The starting design is a 123-residue nanobody that sits against a DUF2606 domain-containing protein from Laceyella, mainly through CDR1, CDR2 and the neighboring framework. All structures here are computed, and every verdict on binding is a prediction drawn from them, not a measurement.

Target sequence: MRILAGILACFILAGCAHEESKQPKLSPVTIRVLDQEGKPVSRIAVGIEAVIPEEERDSVGAIPKAGLTNENGEIKDQLVPGKKYIIQLGSKKKEVVITDKPMIVELTK

Starting nanobody: QVQLQESGGGLVQPGGSLRLSCAASGFTFSDYVMNWVRQAPGEGREWVSSILPDGSIKYYADSVKGRFTIARDNVKNTLYLLMDSLKSDDTAVYYCARRRVPVGGLFDTKLSWGQGTQVTVSS

Predicted complex (target, then binder):
């Protein structure tokens, strides 16, 4: 379904019951984790947190995601274009604004 | 079967403290992000806190930051919420929750929930 401009902001709490999904447009994002020698790091946890406007910080839509990298050192997700996310590995943080084109976000262990 | 069992709730005065526990079984606890979510009477569920599988990163809602501490024990498969400086607004049923997190992807947004434990903050 192409852009439906009339329905915004489905900050997902948990699966909606009714069909006719009212979801925002999503863009593919690959998070890649490499070690200092450039080799992929598998099964390492990465946190993904949307940056929430101050007035919405306690909403359930702010629940952080997290994933484990696969055998290629990657997590594949679909995120909302135009939104800022904090992607974090241990103490390392990277802020990124998701574009409407596929992105790769690279982190070094 | 995923099983999550919360405990440690109770009645407490404002300014008091409580420690909630969640015993987990039926899955590899150390592979999952664990979450606390609460629901006050007549309201929707509100996210409280999350902790990464290895405990390396902890997240808190603004309403609880500085007062609550999330922790996990991956040997005992137990999640904790240490609540200090409790206020009447913290009165709710508190749920332990797990998101399904596929290796290499984050498309599944469904959560598994425990039965909850009641926290009541009242003078």
């Amino acid at each position: 379904m192409r852009i439906l401009a009339g329905i915004l902001a489905c900050f997902i709490l948990a699966g909606c019951a009714h069909e006719e999904s009212k979801q925002p447009k999503l863009s593919p994002v690959t998070i890649r984790v490499l070690d200092q020698e450039g080799k992929p790091v598998s099964r390492i946890a990465v946190g993904i947190e949307a940056v929430i406007p101050e007035e919405e910080r306690d909403s359930v839509g702010a629940i952080p995601k997290a994933g484990l990298t696969n055998e290629n050192g990657e997590i594949k997700d679909q995120l909302v274009p135009g939104k800022k996310y904090i992607i974090q590995l241990g103490s390392k943080k990277k802020e990124v604004v998701i574009t409407d084109k596929p992105m790769i976000v690279e982190l070094t262990k | 079967q995923v099983q999550l069992q919360e405990s440690g709730g109770g009645l407490v005065q404002p300014g008091g403290s409580l420690r909630l526990s969640c015993a987990a079984s039926g899955f590899t606890f150390s592979d999952y992000v664990m979450n606390w979510v609460r629901q006050a009477p007549g309201e929707g569920r509100e996210w409280v806190s999350s902790i990464l599988p290895d405990g390396s990163i902890k997240y808190y809602a603004d309403s609880v930051k500085g007062r609550f501490t999330i922790a996990r024990d991956n040997v005992k498969n137990t999640l904790y919420l240490l609540m200090d400086s409790l206020k009447s607004d913290d009165t709710a049923v508190y749920y332990c929750a797990r998101r399904r997190v596929p290796v290499g992807g984050l498309f599944d947004t469904k959560l598994s929930w425990g039965q909850g434990t009641q926290v009541t903050v009242s003078s």

Numbering runs sequentially along each chain, not by an antibody scheme, and residues are the binder's unless marked as the target's. W47, S50 and Y59 gather around target P64, with W47 also covering target A62 and I63, and Y59 reaching target E49. V33 and L52 meet target A66, and I57 rests on target Q88 and G90. D31 and D62 form salt bridges with target R43 and R57, respectively. Target D58 takes a hydrogen bond from S63 but lies near the like charge of E46.

Trial 1 is S50T+R99Q, which I'd call a predicted winner for binding the target. R99 in CDR3 only grazes target I63 and P64, whereas Q99 hydrogen-bonds to the backbone of that proline. T50 stays against target P64, as the serine does, with an extra methyl group. Elsewhere, V103 gains contact with target L68 and F107 with target K65, while L52 leaves target G47. A neutral amide may suit this stretch of backbone better than a long cation, but the two changes arrive together and neither can take the credit alone. Both enter the running best.

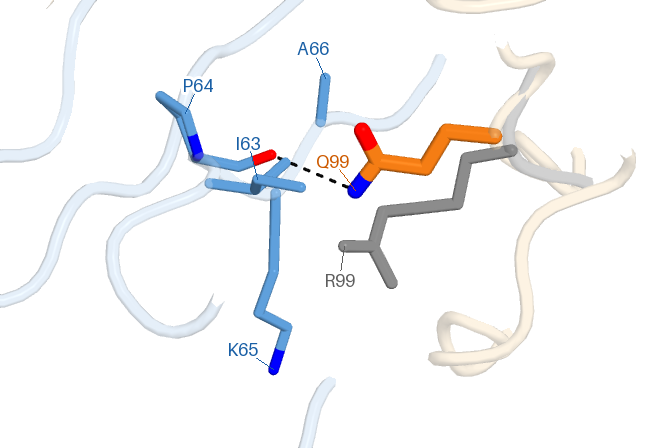
R99Q beside target I63, P64, K65 and A66, with the old side chain in gray, the new one in orange and target residues in blue. These views use one predicted model apiece and draw its polar contacts as dashes; only those that persist from model to model count as bonds in the text.

Introduced into the binder in trial 2, G105L lowers the predicted affinity. G105 in CDR3 lightly brushes target I75 and K76, and the leucine variant cannot be placed reliably, so its contacts are unknown. The loop may need glycine's flexibility here, or lack room for a large side chain. G105 stays.

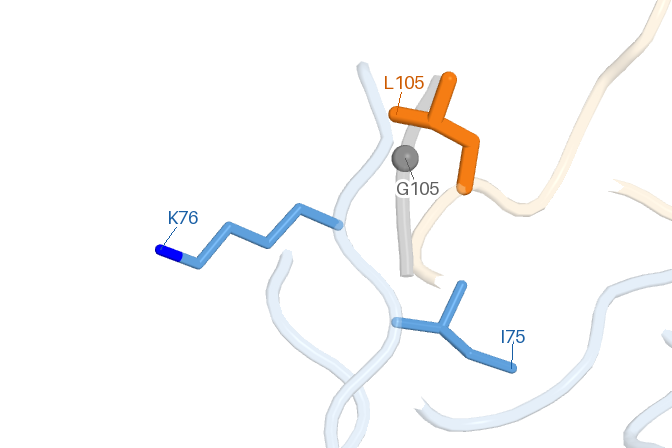
G105L with target I75 and K76.

Trial 3 tests T50S+L106P, and predicted affinity is flagged as down. In the running best, T50 lies against target P64 and L106 against target D77; the variant has no dependable pose. Proline restricts the backbone and removes its amide hydrogen, which could disturb CDR3, though losing the methyl at position 50 may also matter. Neither change is kept.

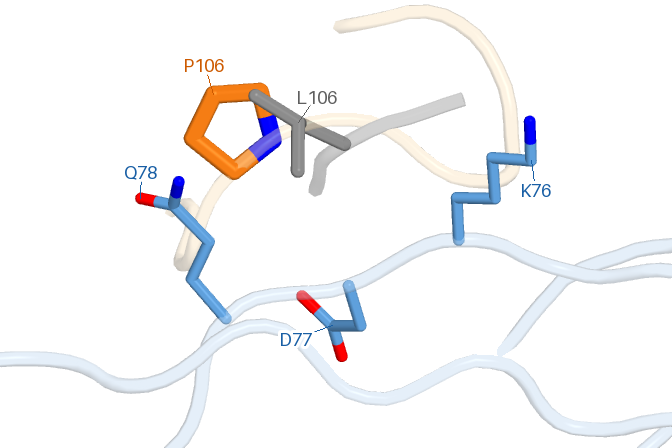
L106P with target K76, D77 and Q78.

In trial 4, I'd call Y59V a heavy loser for predicted binding. The CDR2 tyrosine spans target E49 and P64, and with valine the model finds no convincing arrangement. A short, branched side chain probably cannot bridge those two residues as the aromatic one does. Y59 remains.

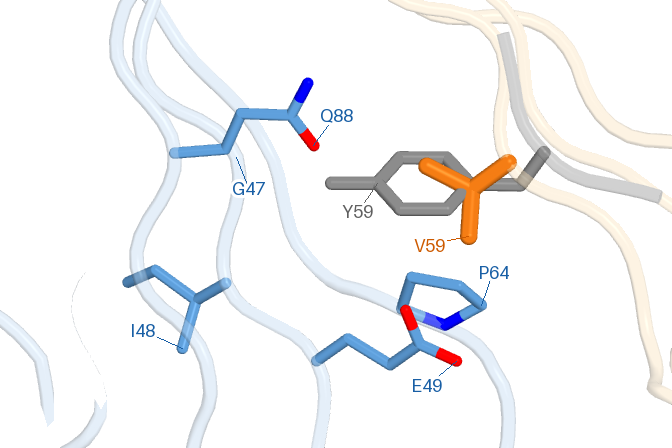
Y59V among target G47, I48, E49, P64 and Q88.

Introduced in trial 5, L106K+F107L improves the modeled affinity. Position 106 trades packing against target D77 for a backbone-to-backbone hydrogen bond with target K76 and a hydrogen bond to target Q78. Where F107 covers target K65, A66 and G67, L107 holds the first two and reaches target I48, I75 and D77. Leucine may fit better among the target's isoleucines, while lysine suits the polar surface alongside, but their contributions are not separated. The pair joins the running best.

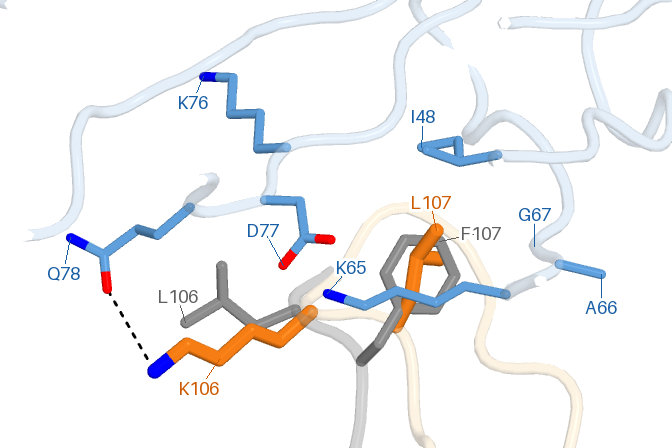
L106K+F107L with target I48, K65, A66, G67, K76, D77 and Q78.

For P102F+K106Y in trial 6, the affinity prediction points sharply down. P102 and K106 make main-chain hydrogen bonds with target L68 and K76, respectively, and K106 also bonds to target Q78. The variant yields no trustworthy complex. Losing proline's rigidity or adding bulky rings could pull the loop out of register, and either change might be responsible. Both are dropped.

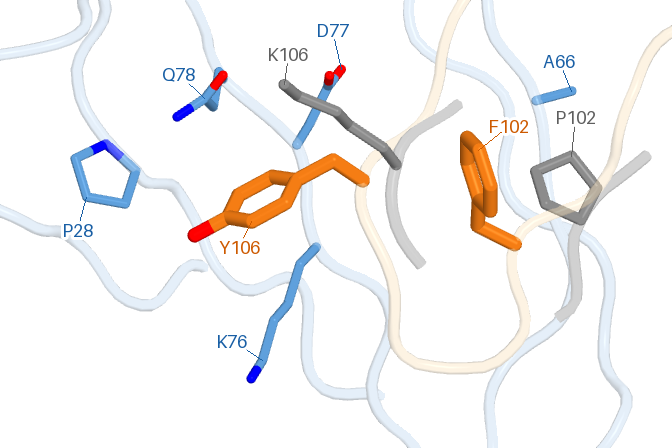
P102F+K106Y with target P28, A66, K76, D77 and Q78.

Trial 7 is G104D, and I'd call it a predicted loser for binding. The glycine's backbone hydrogen-bonds to the backbones of target L68 and K76; aspartate replaces these with a backbone hydrogen bond to target N70. P102 and V103 also lose their hold on target L68. D31 gains a salt bridge to target R43, and V33 and L52 gain packing on target A66 and A45, respectively, but this apparently does not make up for the loosened CDR3. G104 is retained.

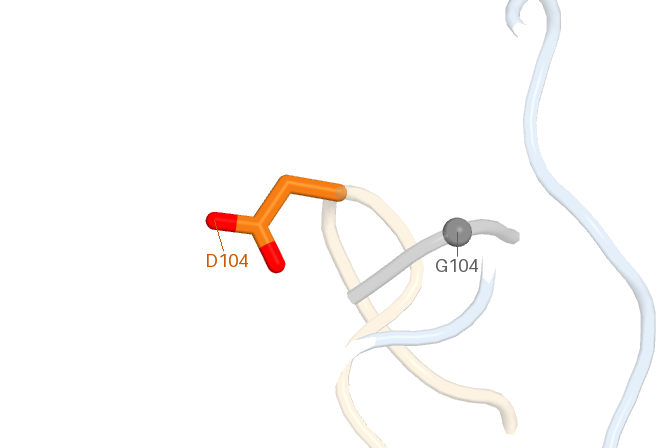
G104D, with the old binder laid onto the new pose and no target residue near enough to draw.

Placed in the binder in trial 8, G104L severely compromises the expected affinity. No reliable pose emerges to show what becomes of the backbone bonds to target L68 and K76. Since a hydrophobic residue fails here as well as a charged one, the likelier problem is space or backbone geometry. The running best is unchanged.

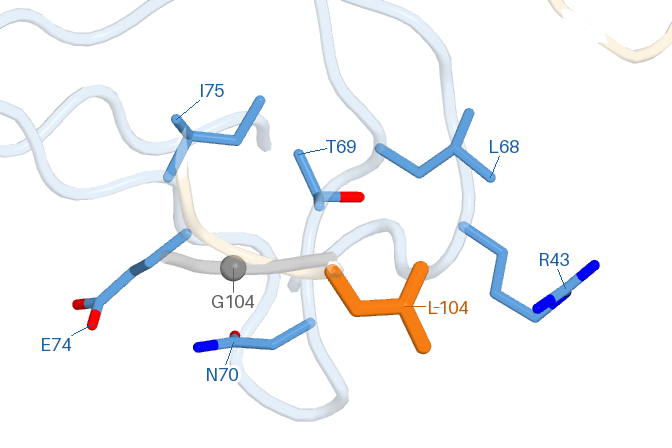
G104L with target R43, L68, T69, N70, E74 and I75.

Trial 9 brings Y59F+L107I, with predicted affinity flagged as far lower. One change removes the hydroxyl from the ring lying on target E49 and P64. The other moves the branch point of a side chain fitted against target I48, K65, A66, I75 and D77. Both look conservative, yet the variant cannot be positioned with confidence. At least one site seems sensitive to fine detail, though the trial cannot say which. Y59 and L107 stay.

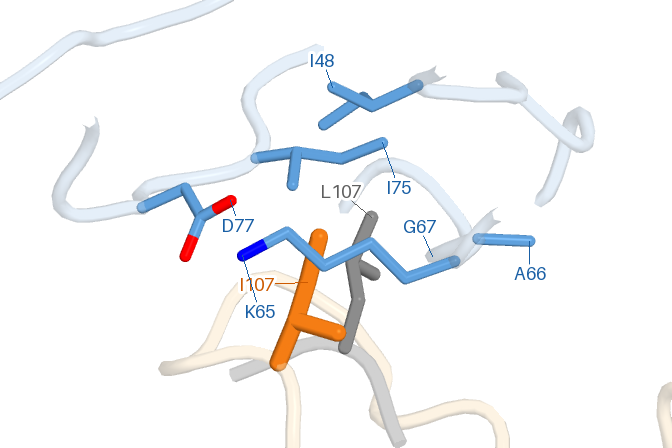
L107I among target I48, K65, A66, G67, I75 and D77.

I'd call T50S+K106P, in trial 10, a loser for modeled binding. S50 only skims target I63 and P64, where threonine packs against the proline. P106 just reaches target K76 and forfeits the hydrogen bonds to target K76 and Q78, consistent with proline having no hydrogen to donate. D31 gains its salt bridge with target R43, without rescuing the design. Both changed sites lose contact, so the blame cannot be divided, and neither change goes forward.

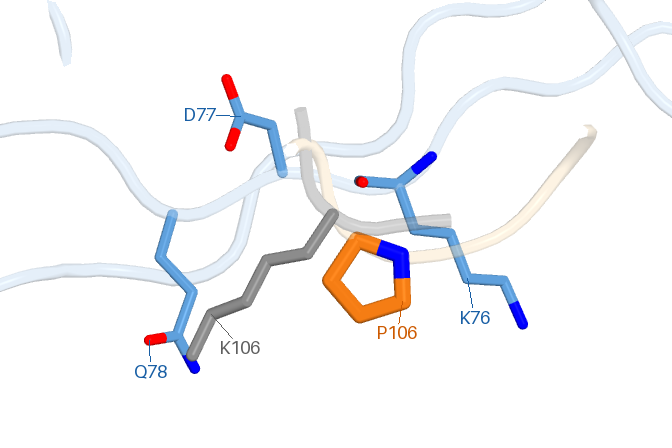
K106P with target K76, D77 and Q78.

Introduced in trial 11, R100E raises the predicted affinity. Arginine and glutamate alike make only glancing contact with target A66, so local contacts do not explain the gain. Farther away, I57 picks up target L89 and A61 meets target D58, while E46 comes unfavorably close to that same aspartate. The charge reversal may act indirectly, through loop shape or overall electrostatics. E100 becomes part of the running best.

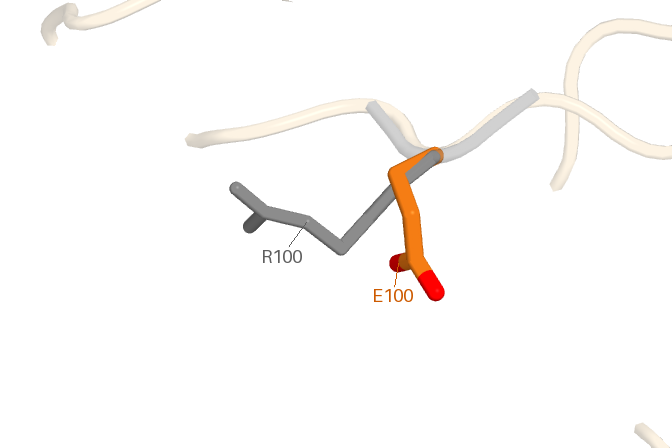
R100E, with no target residue close enough to be drawn.

With T109M in trial 12, the affinity prediction turns down. Both side chains lie against target I63 and K65, and elsewhere S63 loses a backbone hydrogen bond to target D58. The contacts offer little explanation, although a long, flexible methionine may fit less neatly than a compact threonine. The change is set aside.

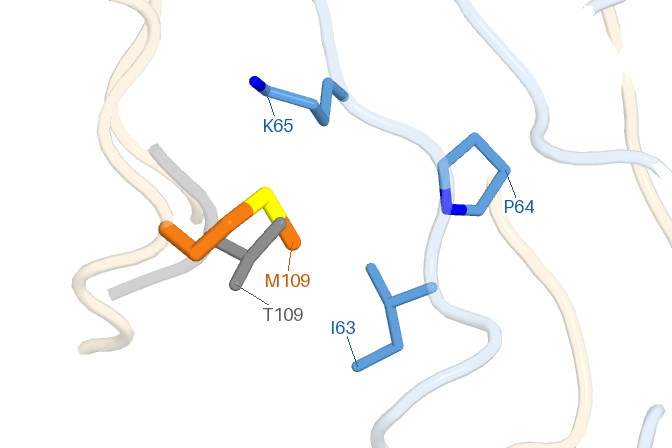
T109M with target I63, P64 and K65.

Trial 13 is T50V, which I'd call a predicted loser by a wide margin. T50 sits against target P64, and the valine variant has no credible placement. The two residues are nearly the same shape, with a methyl standing in for the hydroxyl, so polarity probably matters here even though no hydrogen bond from T50 to the target is seen. T50 is kept.

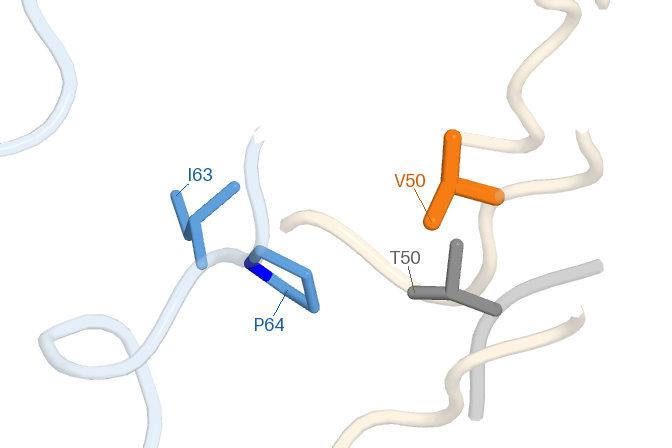
T50V with target I63 and P64.

Brought into the binder in trial 14, T109V gives a better computed affinity. Valine keeps the packing on target I63 and K65, while A61, D62 and S63 all lose contact with target D58. The S63 bond is also lost with T109M, so that loss alone is unlikely to explain methionine's result. A reading that fits all three residues is that the site prefers a compact, beta-branched shape, ideally nonpolar. V109 enters the running best.

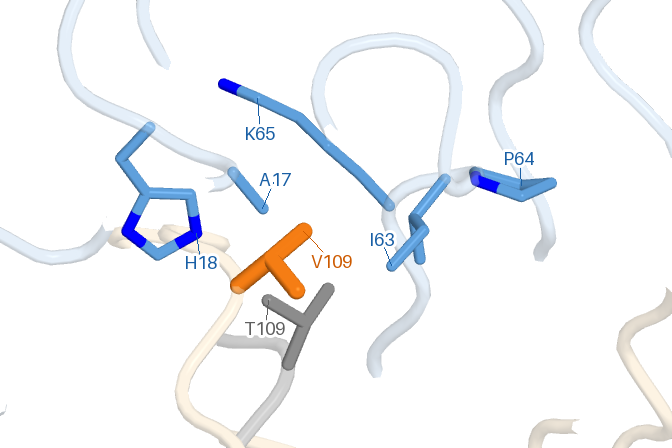
T109V with target A17, H18, I63, P64 and K65.

Trial 15 tests G104S, and predicted affinity is flagged as steeply down. The glycine pairs with the backbones of target L68 and K76, whereas the serine variant settles into no reliable pose. Even a small side chain fares badly, as aspartate and leucine do, suggesting a turn or close approach that only glycine allows. G104 stays.

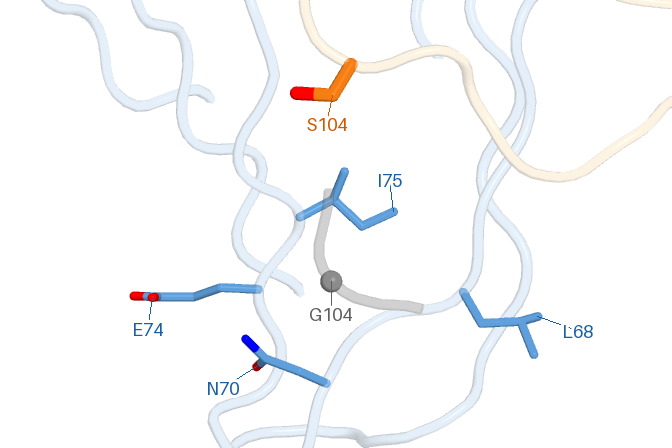
G104S, with the variant laid onto the earlier design's pose beside target L68, N70, E74 and I75.

In trial 16, I'd call N35M a major loser for predicted binding. N35 in CDR1 scarcely meets target I63, and the variant's placement is too uncertain to read. So slight a contact does not explain the drop; methionine may crowd the interface or disturb the nanobody's own packing beneath CDR3. The change is not kept.

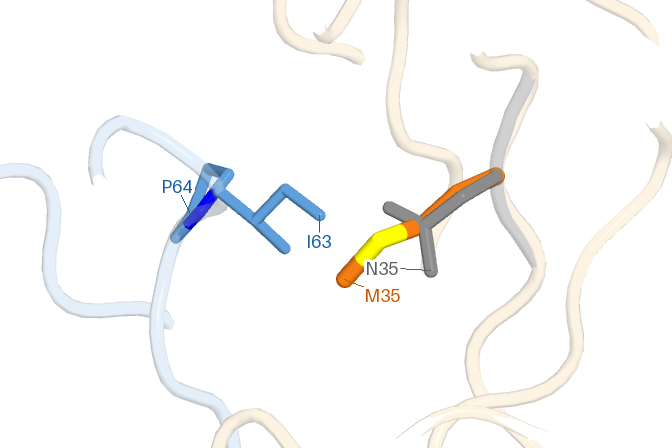
N35M, with the variant laid onto the earlier design's pose beside target I63 and P64.

The best design overall is the one from trial 14, carrying S50T+R99Q+R100E+L106K+F107L+T109V. It is predicted to bind far better than the start, and its interface is modeled with confidence.

Final nanobody: QVQLQESGGGLVQPGGSLRLSCAASGFTFSDYVMNWVRQAPGEGREWVSTILPDGSIKYYADSVKGRFTIARDNVKNTLYLLMDSLKSDDTAVYYCARQEVPVGGKLDVKLSWGQGTQVTVSS

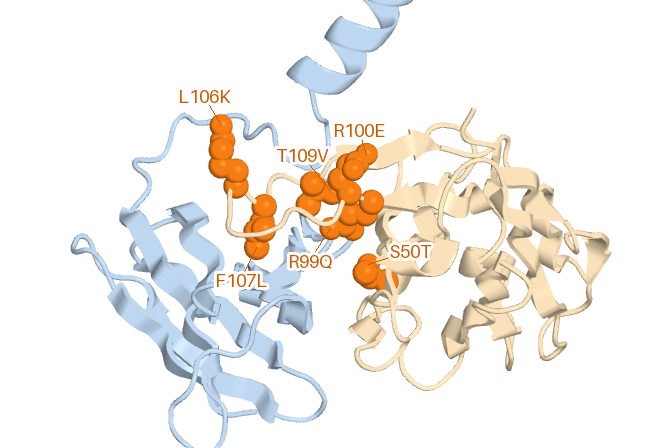
The whole final complex, with the target in pale blue, the binder in pale orange and the side chains that differ from the start as orange spheres.

The predictions favor a binder that surrounds target P64 and lays CDR3 along the neighboring strands. Around that proline, this means aromatic side chains at W47 and Y59, a small hydroxyl-bearing one at T50, and an amide at Q99 to meet the backbone. L52 on target A66, I57 on target Q88 through G90, and the D62 salt bridge to target R57 complete that side, though these three and W47 are never varied.

In CDR3, the favored design makes backbone hydrogen bonds from P102, G104 and K106 to target L68 and K76, with V101 and V103 packed around target L68. It places L107 against target K65 through G67, I75 and D77, and a compact, nonpolar V109 against target I63 and K65. Glutamate is preferred over arginine at position 100, despite little direct contact.

The predictions argue against replacing G104, against leucine at 105, methionine at 35 or 109, and valine at 50 or 59. Proline at 106, P102F+K106Y and Y59F+L107I are also disfavored, though only on the evidence of paired changes. Added hydrophobicity has to be judged site by site: the same threonine-to-valine change is predicted to help binding at position 109 and to harm it badly at position 50.